# Side-chain replacements in a minibinder against Blastochloris tepida ferredoxin

The target is ferredoxin from Blastochloris tepida: MPNVTFSSPRLHKDVTVYAVAGDRGTVLALAQKNSIPIPFDCQNGECASCLIEVVPLSDKTMGMDLTEKEKTVLKSLGKITPEEIARAENDDIPPRFRLACQMIVRDQDILVRFSGEPGGA

The starting binder is: DDDVVYESVTVYVLPEDGSPIRRLSNTARDASEGELEVEPGSLLIARARDKNGRVRTLVGRVPNRFVIRFAKRLEDDPALARAVMAAAARVRNQ

A model of the two together, with the target as the first chain:
């Protein structure tokens, strides 16, 4: 059961959520269920409003699916490098920044940071 | 209550300049050897797991340079994990 910790200047304290088995939603959906105010707009991976910083906290690795759509947005922001893309695709090492509306909660413990400003993780 | 017995504690340092995350872990039977130099602006993440698998995670931005050194297993120093978490709480509250 993955533990997702949310940290932000918009939160009084860090919040750890225990995602239940069978929860296949996005990080944004998990945040919304738990009243965590990650900014969003489109929710379809075409904007940068839900930009987050992700830090893996467990040694468990799971498959990584970084779509061309998400890569395009992250590149346009200067938030992802070709080296990070290669590492994600070849070694399942997550990039530092993701879009919360596109990132699926996996069986891996993570820290999710956001600034509270749209696109400003 | 401060009677929680932690089975592991891990400290992560995420430098502001994009350098790779670094970590040190101590469990009941194992302690990482080494030092972590922590630069101002780095993100400090302290994470402790109890015997029931529940975790407590604290995150804070470090204002001053310091060095972290872990040298003891938790079975040799049971209060270490609580001290680490208390120190992380102080960093977060600055």
């Amino acid at each position: 059961m993955p533990n997702v910790t949310f940290s932000s200047p918009r939160l009084h304290k860090d919040v750890t959520v225990y995602a239940v088995a069978g929860d296949r939603g996005t990080v944004l959906a998990l945040a919304q269920k738990n009243s965590i105010p990650i900014p969003f707009d489109c929710q379809n991976g075409e904007c940068a409003s839900c930009l987050i910083e992700v830090v893996p906290l467990s040694d468990k690795t799971m498959g990584m699916d970084l779509t061309e759509k998400e890569k395009t947005v992250l590149k346009s922001l200067g938030k992802i490098t070709p080296e990070e893309i290669a590492r994600a695709e070849n070694d399942d090492i997550p990039p530092r920044f993701r879009l919360a509306c596109q990132m699926i909660v996996r069986d891996q413990d993570i820290l999710v940071r956001f600034s509270g400003e749209p696109g400003g993780a | 209550d401060d009677d929680v017995v932690y089975e592991s504690v891990t400290v992560y340092v995420l430098p502001e300049d994009g350098s790779p995350i670094r970590r040190l872990s101590n469990t009941a039977r194992d302690a990482s050897e080494g030092e972590l130099e922590v630069e101002p602006g780095s993100l400090l993440i302290a994470r402790a797991r109890d015997k029931n698998g529940r975790v407590r995670t604290l995150v804070g931005r470090v204002p001053n340079r310091f060095v972290i050194r872990f040298a003891k297993r938790l079975e040799d120093d049971p209060a270490l994990a609580r001290a680490v978490m208390a120190a992380a709480a102080r960093v977060r509250n600055q």

All structures and binding outcomes here are computed predictions, not measurements.

## R49Q and R92I

Binder R49 forms a salt bridge with target D109. Binder R92, on the helix, bridges to target D14, rests against K13 and hydrogen-bonds to the H12 backbone. Replacing them with Q and I seems inconsequential for predicted binding, so the starting design remains the parent, meaning the best so far. Q49 only grazes target N3 and I92 has no steady partner, suggesting these salt bridges are dispensable here.

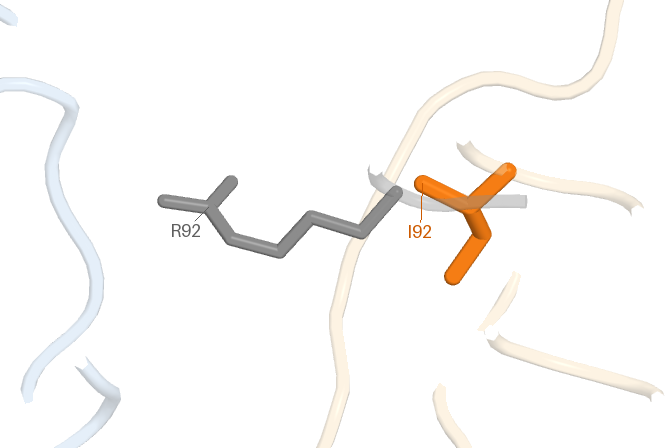
R92I, old side chain gray and new orange, with no target residue (otherwise blue) near enough to draw. Here and below, any dashes link polar atoms that lie close in one sampled model; the text follows the consensus of the predictions, so the two can differ.

## L58H and R92A

Binder L58 just brushes target D14, the salt-bridge partner of R92. With L58H and R92A, the mutant likely ranks below the parent. No reliable pose emerges. Since losing R92 was tolerated before, H58 is the likelier culprit.

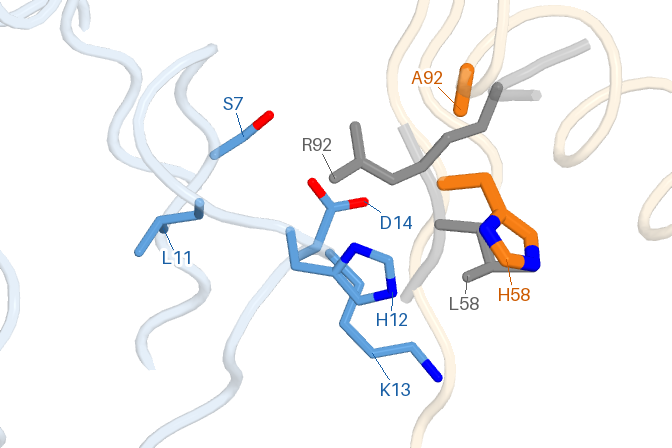
R92A and L58H with target S7 and L11 to D14.

## R47Y, V55Y, V59F and R92Q

Binder R47 contacts target L57 and D109, binder V55 meets N3 and Y18, V59 sits against S7, D14 and L111, and R92 reaches H12 to D14. This mutant is predicted to bind less strongly than the parent. Its placement is uncertain, but the added aromatic rings may crowd the interface.

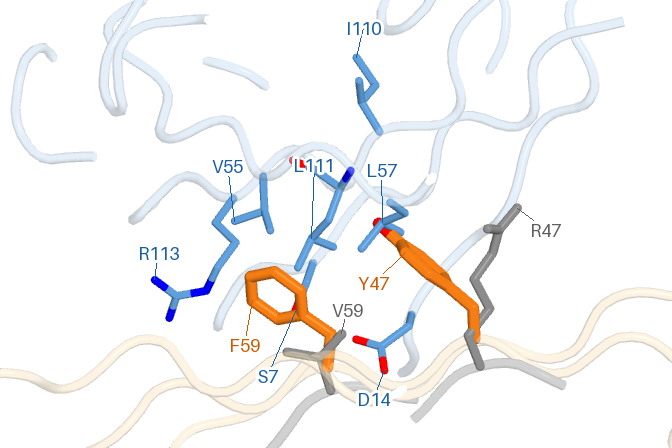
R47Y and V59F overlaid on the parent's pose, near target D14, L57 and L111.

## R47K and R49Y

Both binder arginines pair with target D109, and R47 also holds L57. Predicted binding strength seems level with the parent's, so the parent stays. K47 keeps the salt bridge and the hydrogen bond to the target L57 backbone, while Y49 hydrogen-bonds to D109, probably a near-equivalent exchange.

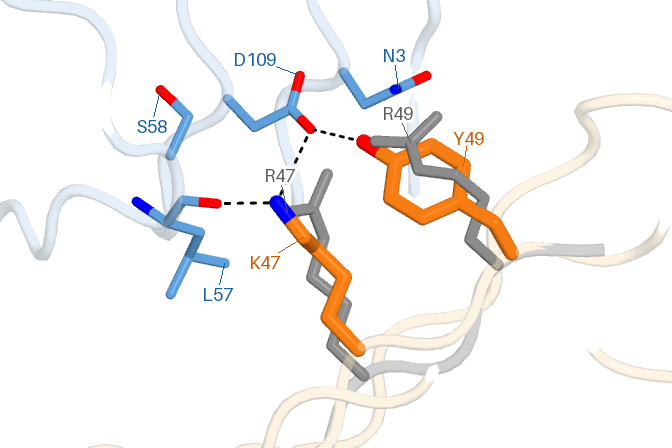
R47K and R49Y with target N3, L57, S58 and D109.

## R47Q and V59A

Binder R47 engages target L57 and D109, while V59 lies against S7, D14 and L111. For these replacements, the model expects binding to rise, and the mutant becomes the parent.

Q47 hardly reaches the target, and A59 keeps its backbone hydrogen bond to D14 and its contact with L111. Binder L14 and I45 now meet target V55, and R92 bonds to the target L11 backbone. Smaller side chains may let the sheet settle more snugly, though neither replacement can take sole credit.

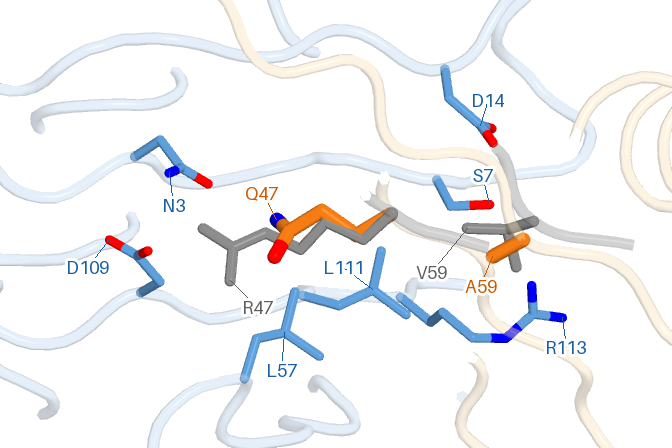
V59A and R47Q with target S7, D14, L57, D109 and L111.

## Y12R, L43A, T57R and A59N

Binder Y12 holds target L57, L43 leans on R113, T57 touches T5, and A59 meets D14 and L111. Upon these replacements, the complex is predicted to form far less readily. No dependable pose is found. Trading nonpolar packing for charged, polar or shorter groups plausibly hurts.

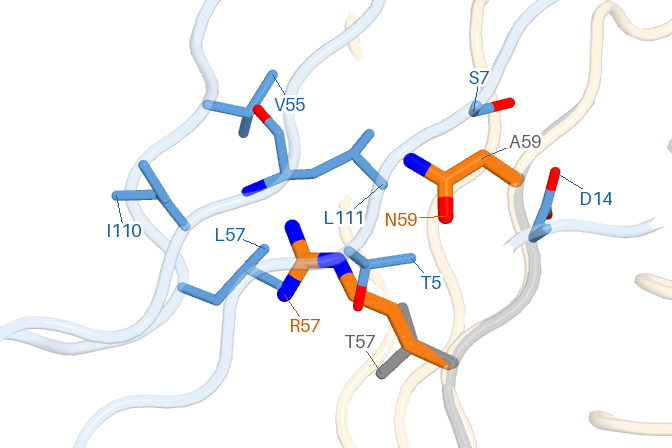
T57R and A59N overlaid on the parent's pose, near target T5, D14 and L111.

## Q47S and L58F

Binder Q47 grazes target N3 and L57, and L58 grazes D14. In the parent, this pair of replacements seems unfavorable to predicted binding. The binder docks differently, with S47 hydrogen-bonded to target N3 and F58 skimming T16. The ring may fit the original arrangement poorly.

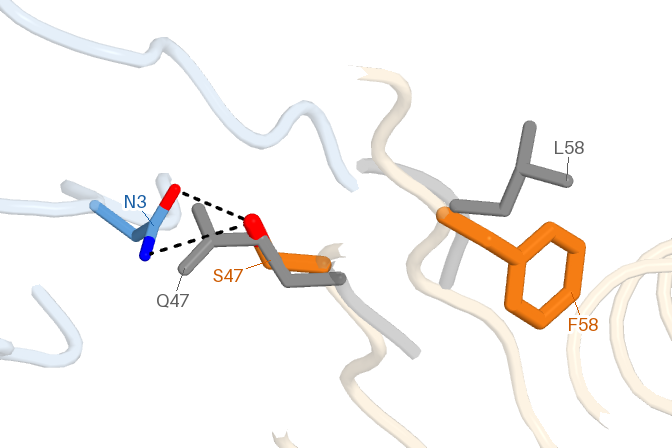
Q47S and L58F with target N3, the parent overlaid on the mutant's pose.

## V55I and L58A

Binder V55 makes a backbone hydrogen bond to target Y18, and L58 is marginally in contact with D14. With V55I and L58A, the mutant likely ranks alongside the parent, which is kept. I55 rests on target T16 and Y18, and binder T57 bonds to T16, but I45 loses target L57. These changes may cancel.

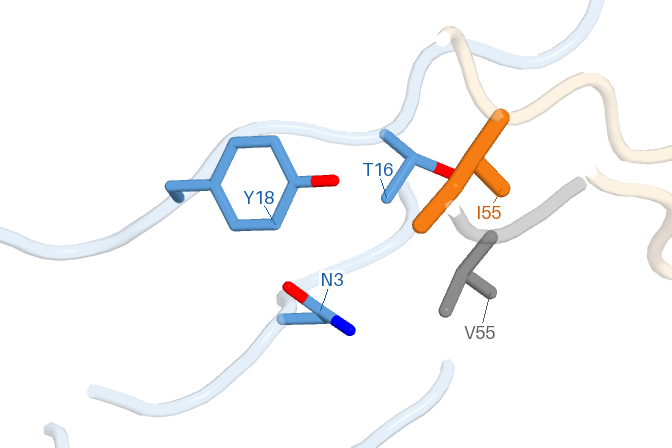
V55I with target N3, T16 and Y18.

## L43A and L58M

Binder L43 lies against target R113, and L58 skims D14. The mutant is predicted to bind far less strongly than the parent. It cannot be placed reliably. Alanine may be too short to cover the nonpolar stem of R113, although M58 could also contribute.

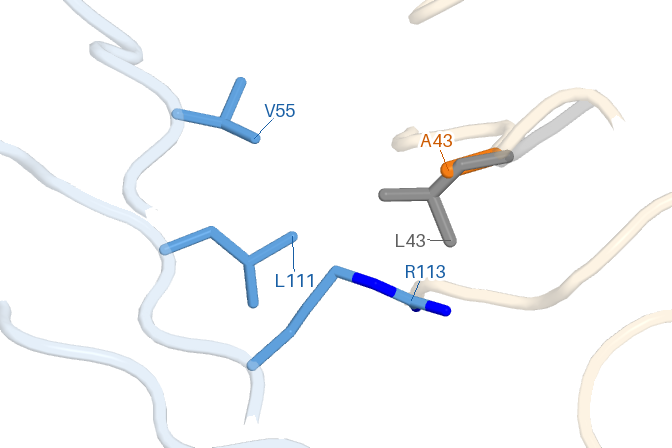
L43A with target V55, L111 and R113.

## N26V and R54D

Binder N26 has no steady target contact, and R54 only brushes target Y18. Computed binding strength seems unchanged, and the parent stays. Both new residues remain peripheral, which probably explains why even a charge reversal is tolerated, although binder L14 loses target V55.

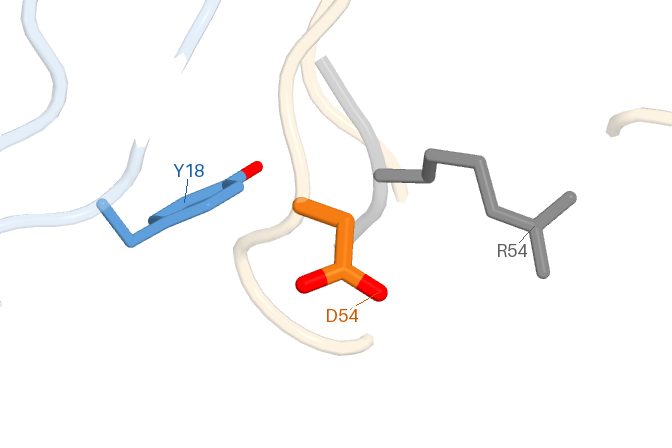
R54D with target Y18.

## Q47R, L58I, A59V and A79S

Binder Q47 and L58 scarcely touch the target, A59 meets target D14 and L111, and A79 has no steady partner. For this mutant, the model expects binding to fall. The salt bridge to target D109 returns, but the contacts gained with target V55 and L11 disappear. That supports the idea that R47 and V59 together hinder a snug fit.

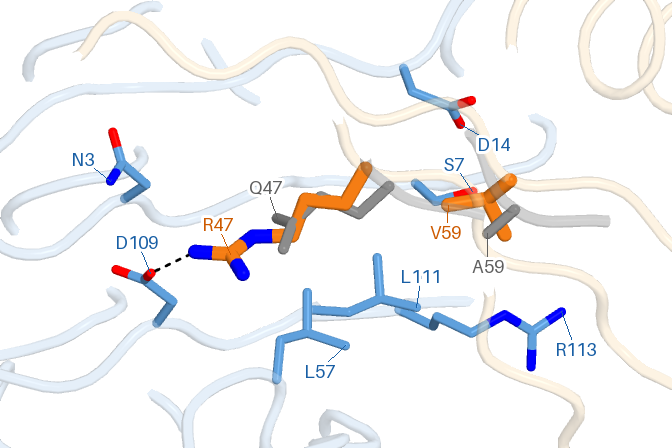
A59V and Q47R with target S7, D14, L57, D109 and L111.

## Q47H and L58Y

Binder Q47 lightly touches target N3 and L57, as L58 does D14. Upon these replacements, the modelled complex forms far less readily. No trustworthy pose results. Losing such light contacts explains little, so the rings themselves may be hard to accommodate.

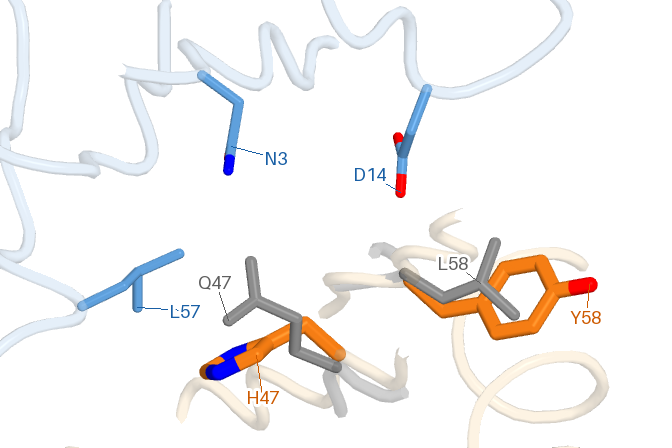
Q47H and L58Y overlaid on the parent's pose, with target N3, D14 and L57.

## Y12Q, L14M, L43R and R61N

Binder Y12, L14 and L43 cover target L57, V55 and R113 respectively, and R61 sits near the like-charged R113. These replacements seem strongly unfavorable to predicted binding. The pose is unresolved, but R43 would put a positive charge beside target R113, and Q12 would forfeit aromatic packing.

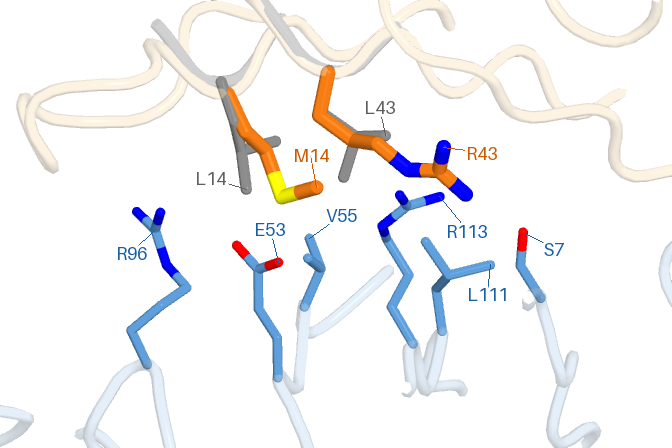
L14M and L43R overlaid on the parent's pose, near target V55, R96 and R113.

## Y12L, L14V, I21Y and I45P

Binder I45 nestles among target V55, L57 and L111. Binder Y12 holds L57, while L14 and, faintly, I21 touch target V55. With these replacements, the mutant likely ranks far below the parent. There is no convincing pose. Proline lacks the backbone NH used in strand pairing and may distort the sheet, though its effect is not isolated.

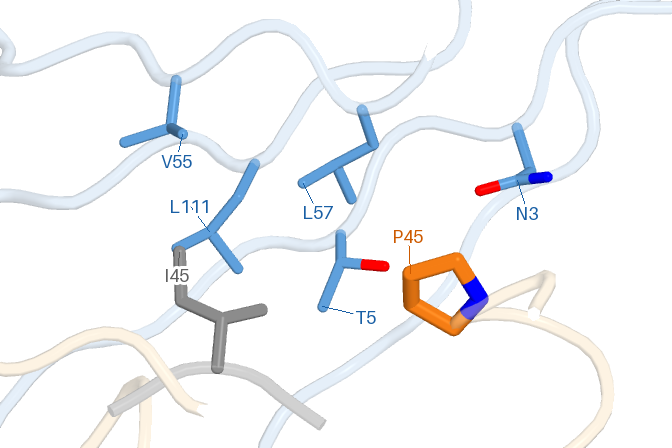
I45P overlaid on the parent's pose, near target V55, L57 and L111.

## Y12F, L14W, Q47S and R92K

Binder Y12 hydrogen-bonds to the target L57 backbone, L14 meets target V55, Q47 grazes N3 and L57, and R92 grips L11 to D14. The mutant is expected to bind less strongly than the parent. Without a reliable pose, the missing tyrosine hydroxyl, tryptophan's bulk and lysine's more limited hydrogen bonding are all only candidate causes.

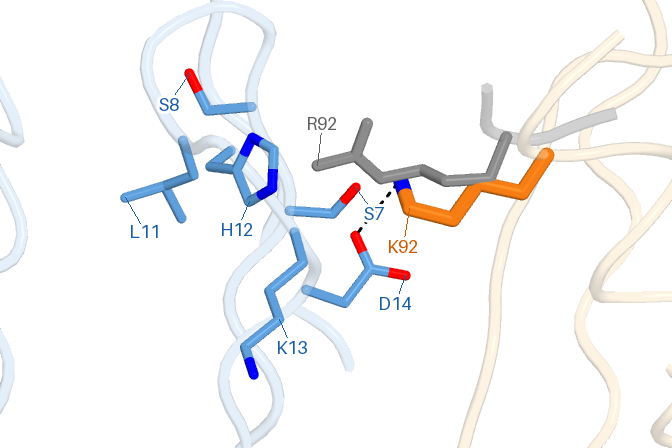
R92K with target S7, S8 and L11 to D14.

## L14Q, I21Q, T57A and K72H

Binder L14 rests on target V55, which I21 just reaches. Binder T57 touches target T5, and K72 has no steady partner. Predicted binding strength seems far higher than the parent's, and this mutant becomes the parent.

Q21 hydrogen-bonds to the target P56 backbone. A57 keeps T5 and adds a backbone hydrogen bond to target T16. Q14 only grazes target V55, and H72 makes no lasting contact. Binder Q47 now bonds to target D109, L58 settles on D14 and R92 reaches the S8 backbone, while binder V55 loses its bond to Y18. A smaller residue 57 may let the binder and target strands pair more closely, but the gain belongs to the set.

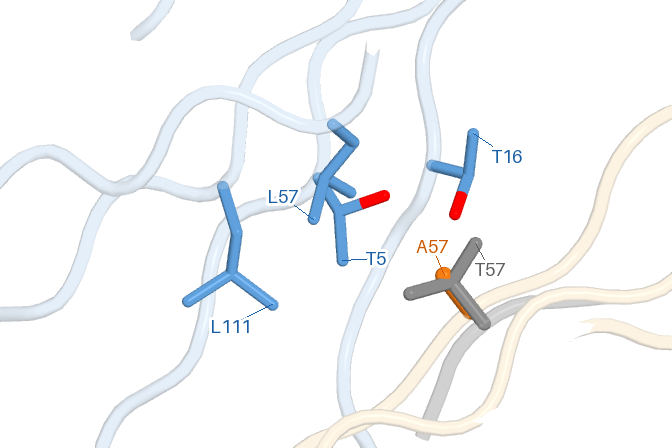
T57A with target T5, T16, L57 and L111.

## R23L, L58M, R61H and R92E

Binder R23 forms a salt bridge with target D59, L58 and R92 contact D14, and R61 lies near target R96 and R113. For this mutant, the model expects binding to fall sharply. No firm pose is obtained. E92 may repel target D14, and L23 cannot pair with D59.

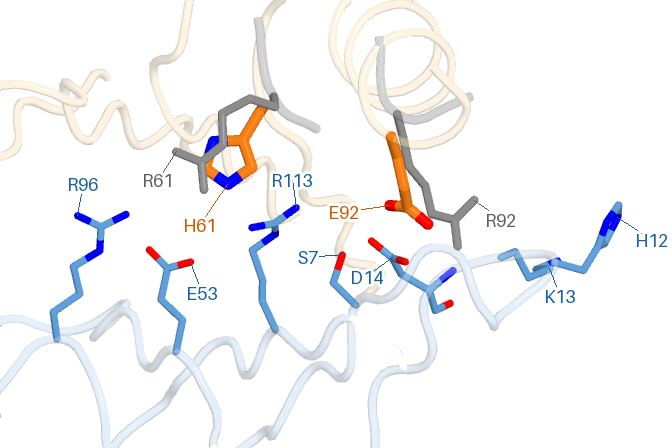
R92E and R61H overlaid on the parent's pose, near target D14, R96 and R113.

## What this target wants from a binder

The best design carries L14Q, I21Q, R47Q, T57A, V59A and K72H: DDDVVYESVTVYVQPEDGSPQRRLSNTARDASEGELEVEPGSLLIAQARDKNGRVRALAGRVPNRFVIRFAHRLEDDPALARAVMAAAARVRNQ

It is predicted to bind far better than the start, with a confidently modelled interface.

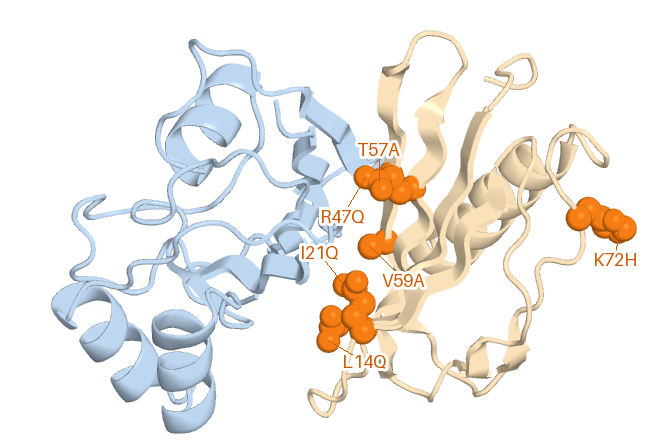
The final complex, target pale blue and binder pale orange, with changed side chains as orange spheres.

The predictions favor a binder strand whose backbone pairs with target D14 and T16, with alanine at binder positions 57 and 59. They also favor keeping binder I45 on the hydrophobic patch of target V55, L57 and L111, flanked by binder Y12 on L57 and L43 on R113.

Around that core, the favored binder has Q21 bonding to the target P56 backbone, Q47 to D109 and R23 to D59. Binder R92 engages target D14 and the preceding loop, although an early mutant loses it at no predicted cost. Binder positions 26, 49 and 54 look tolerant.

The predictions disfavor rings at binder positions 47, 58 and 59, alanine or arginine at 43, proline at 45, glutamate at 92 and the loss of Y12. Every mutant combines replacements, so these preferences for single positions remain inferences.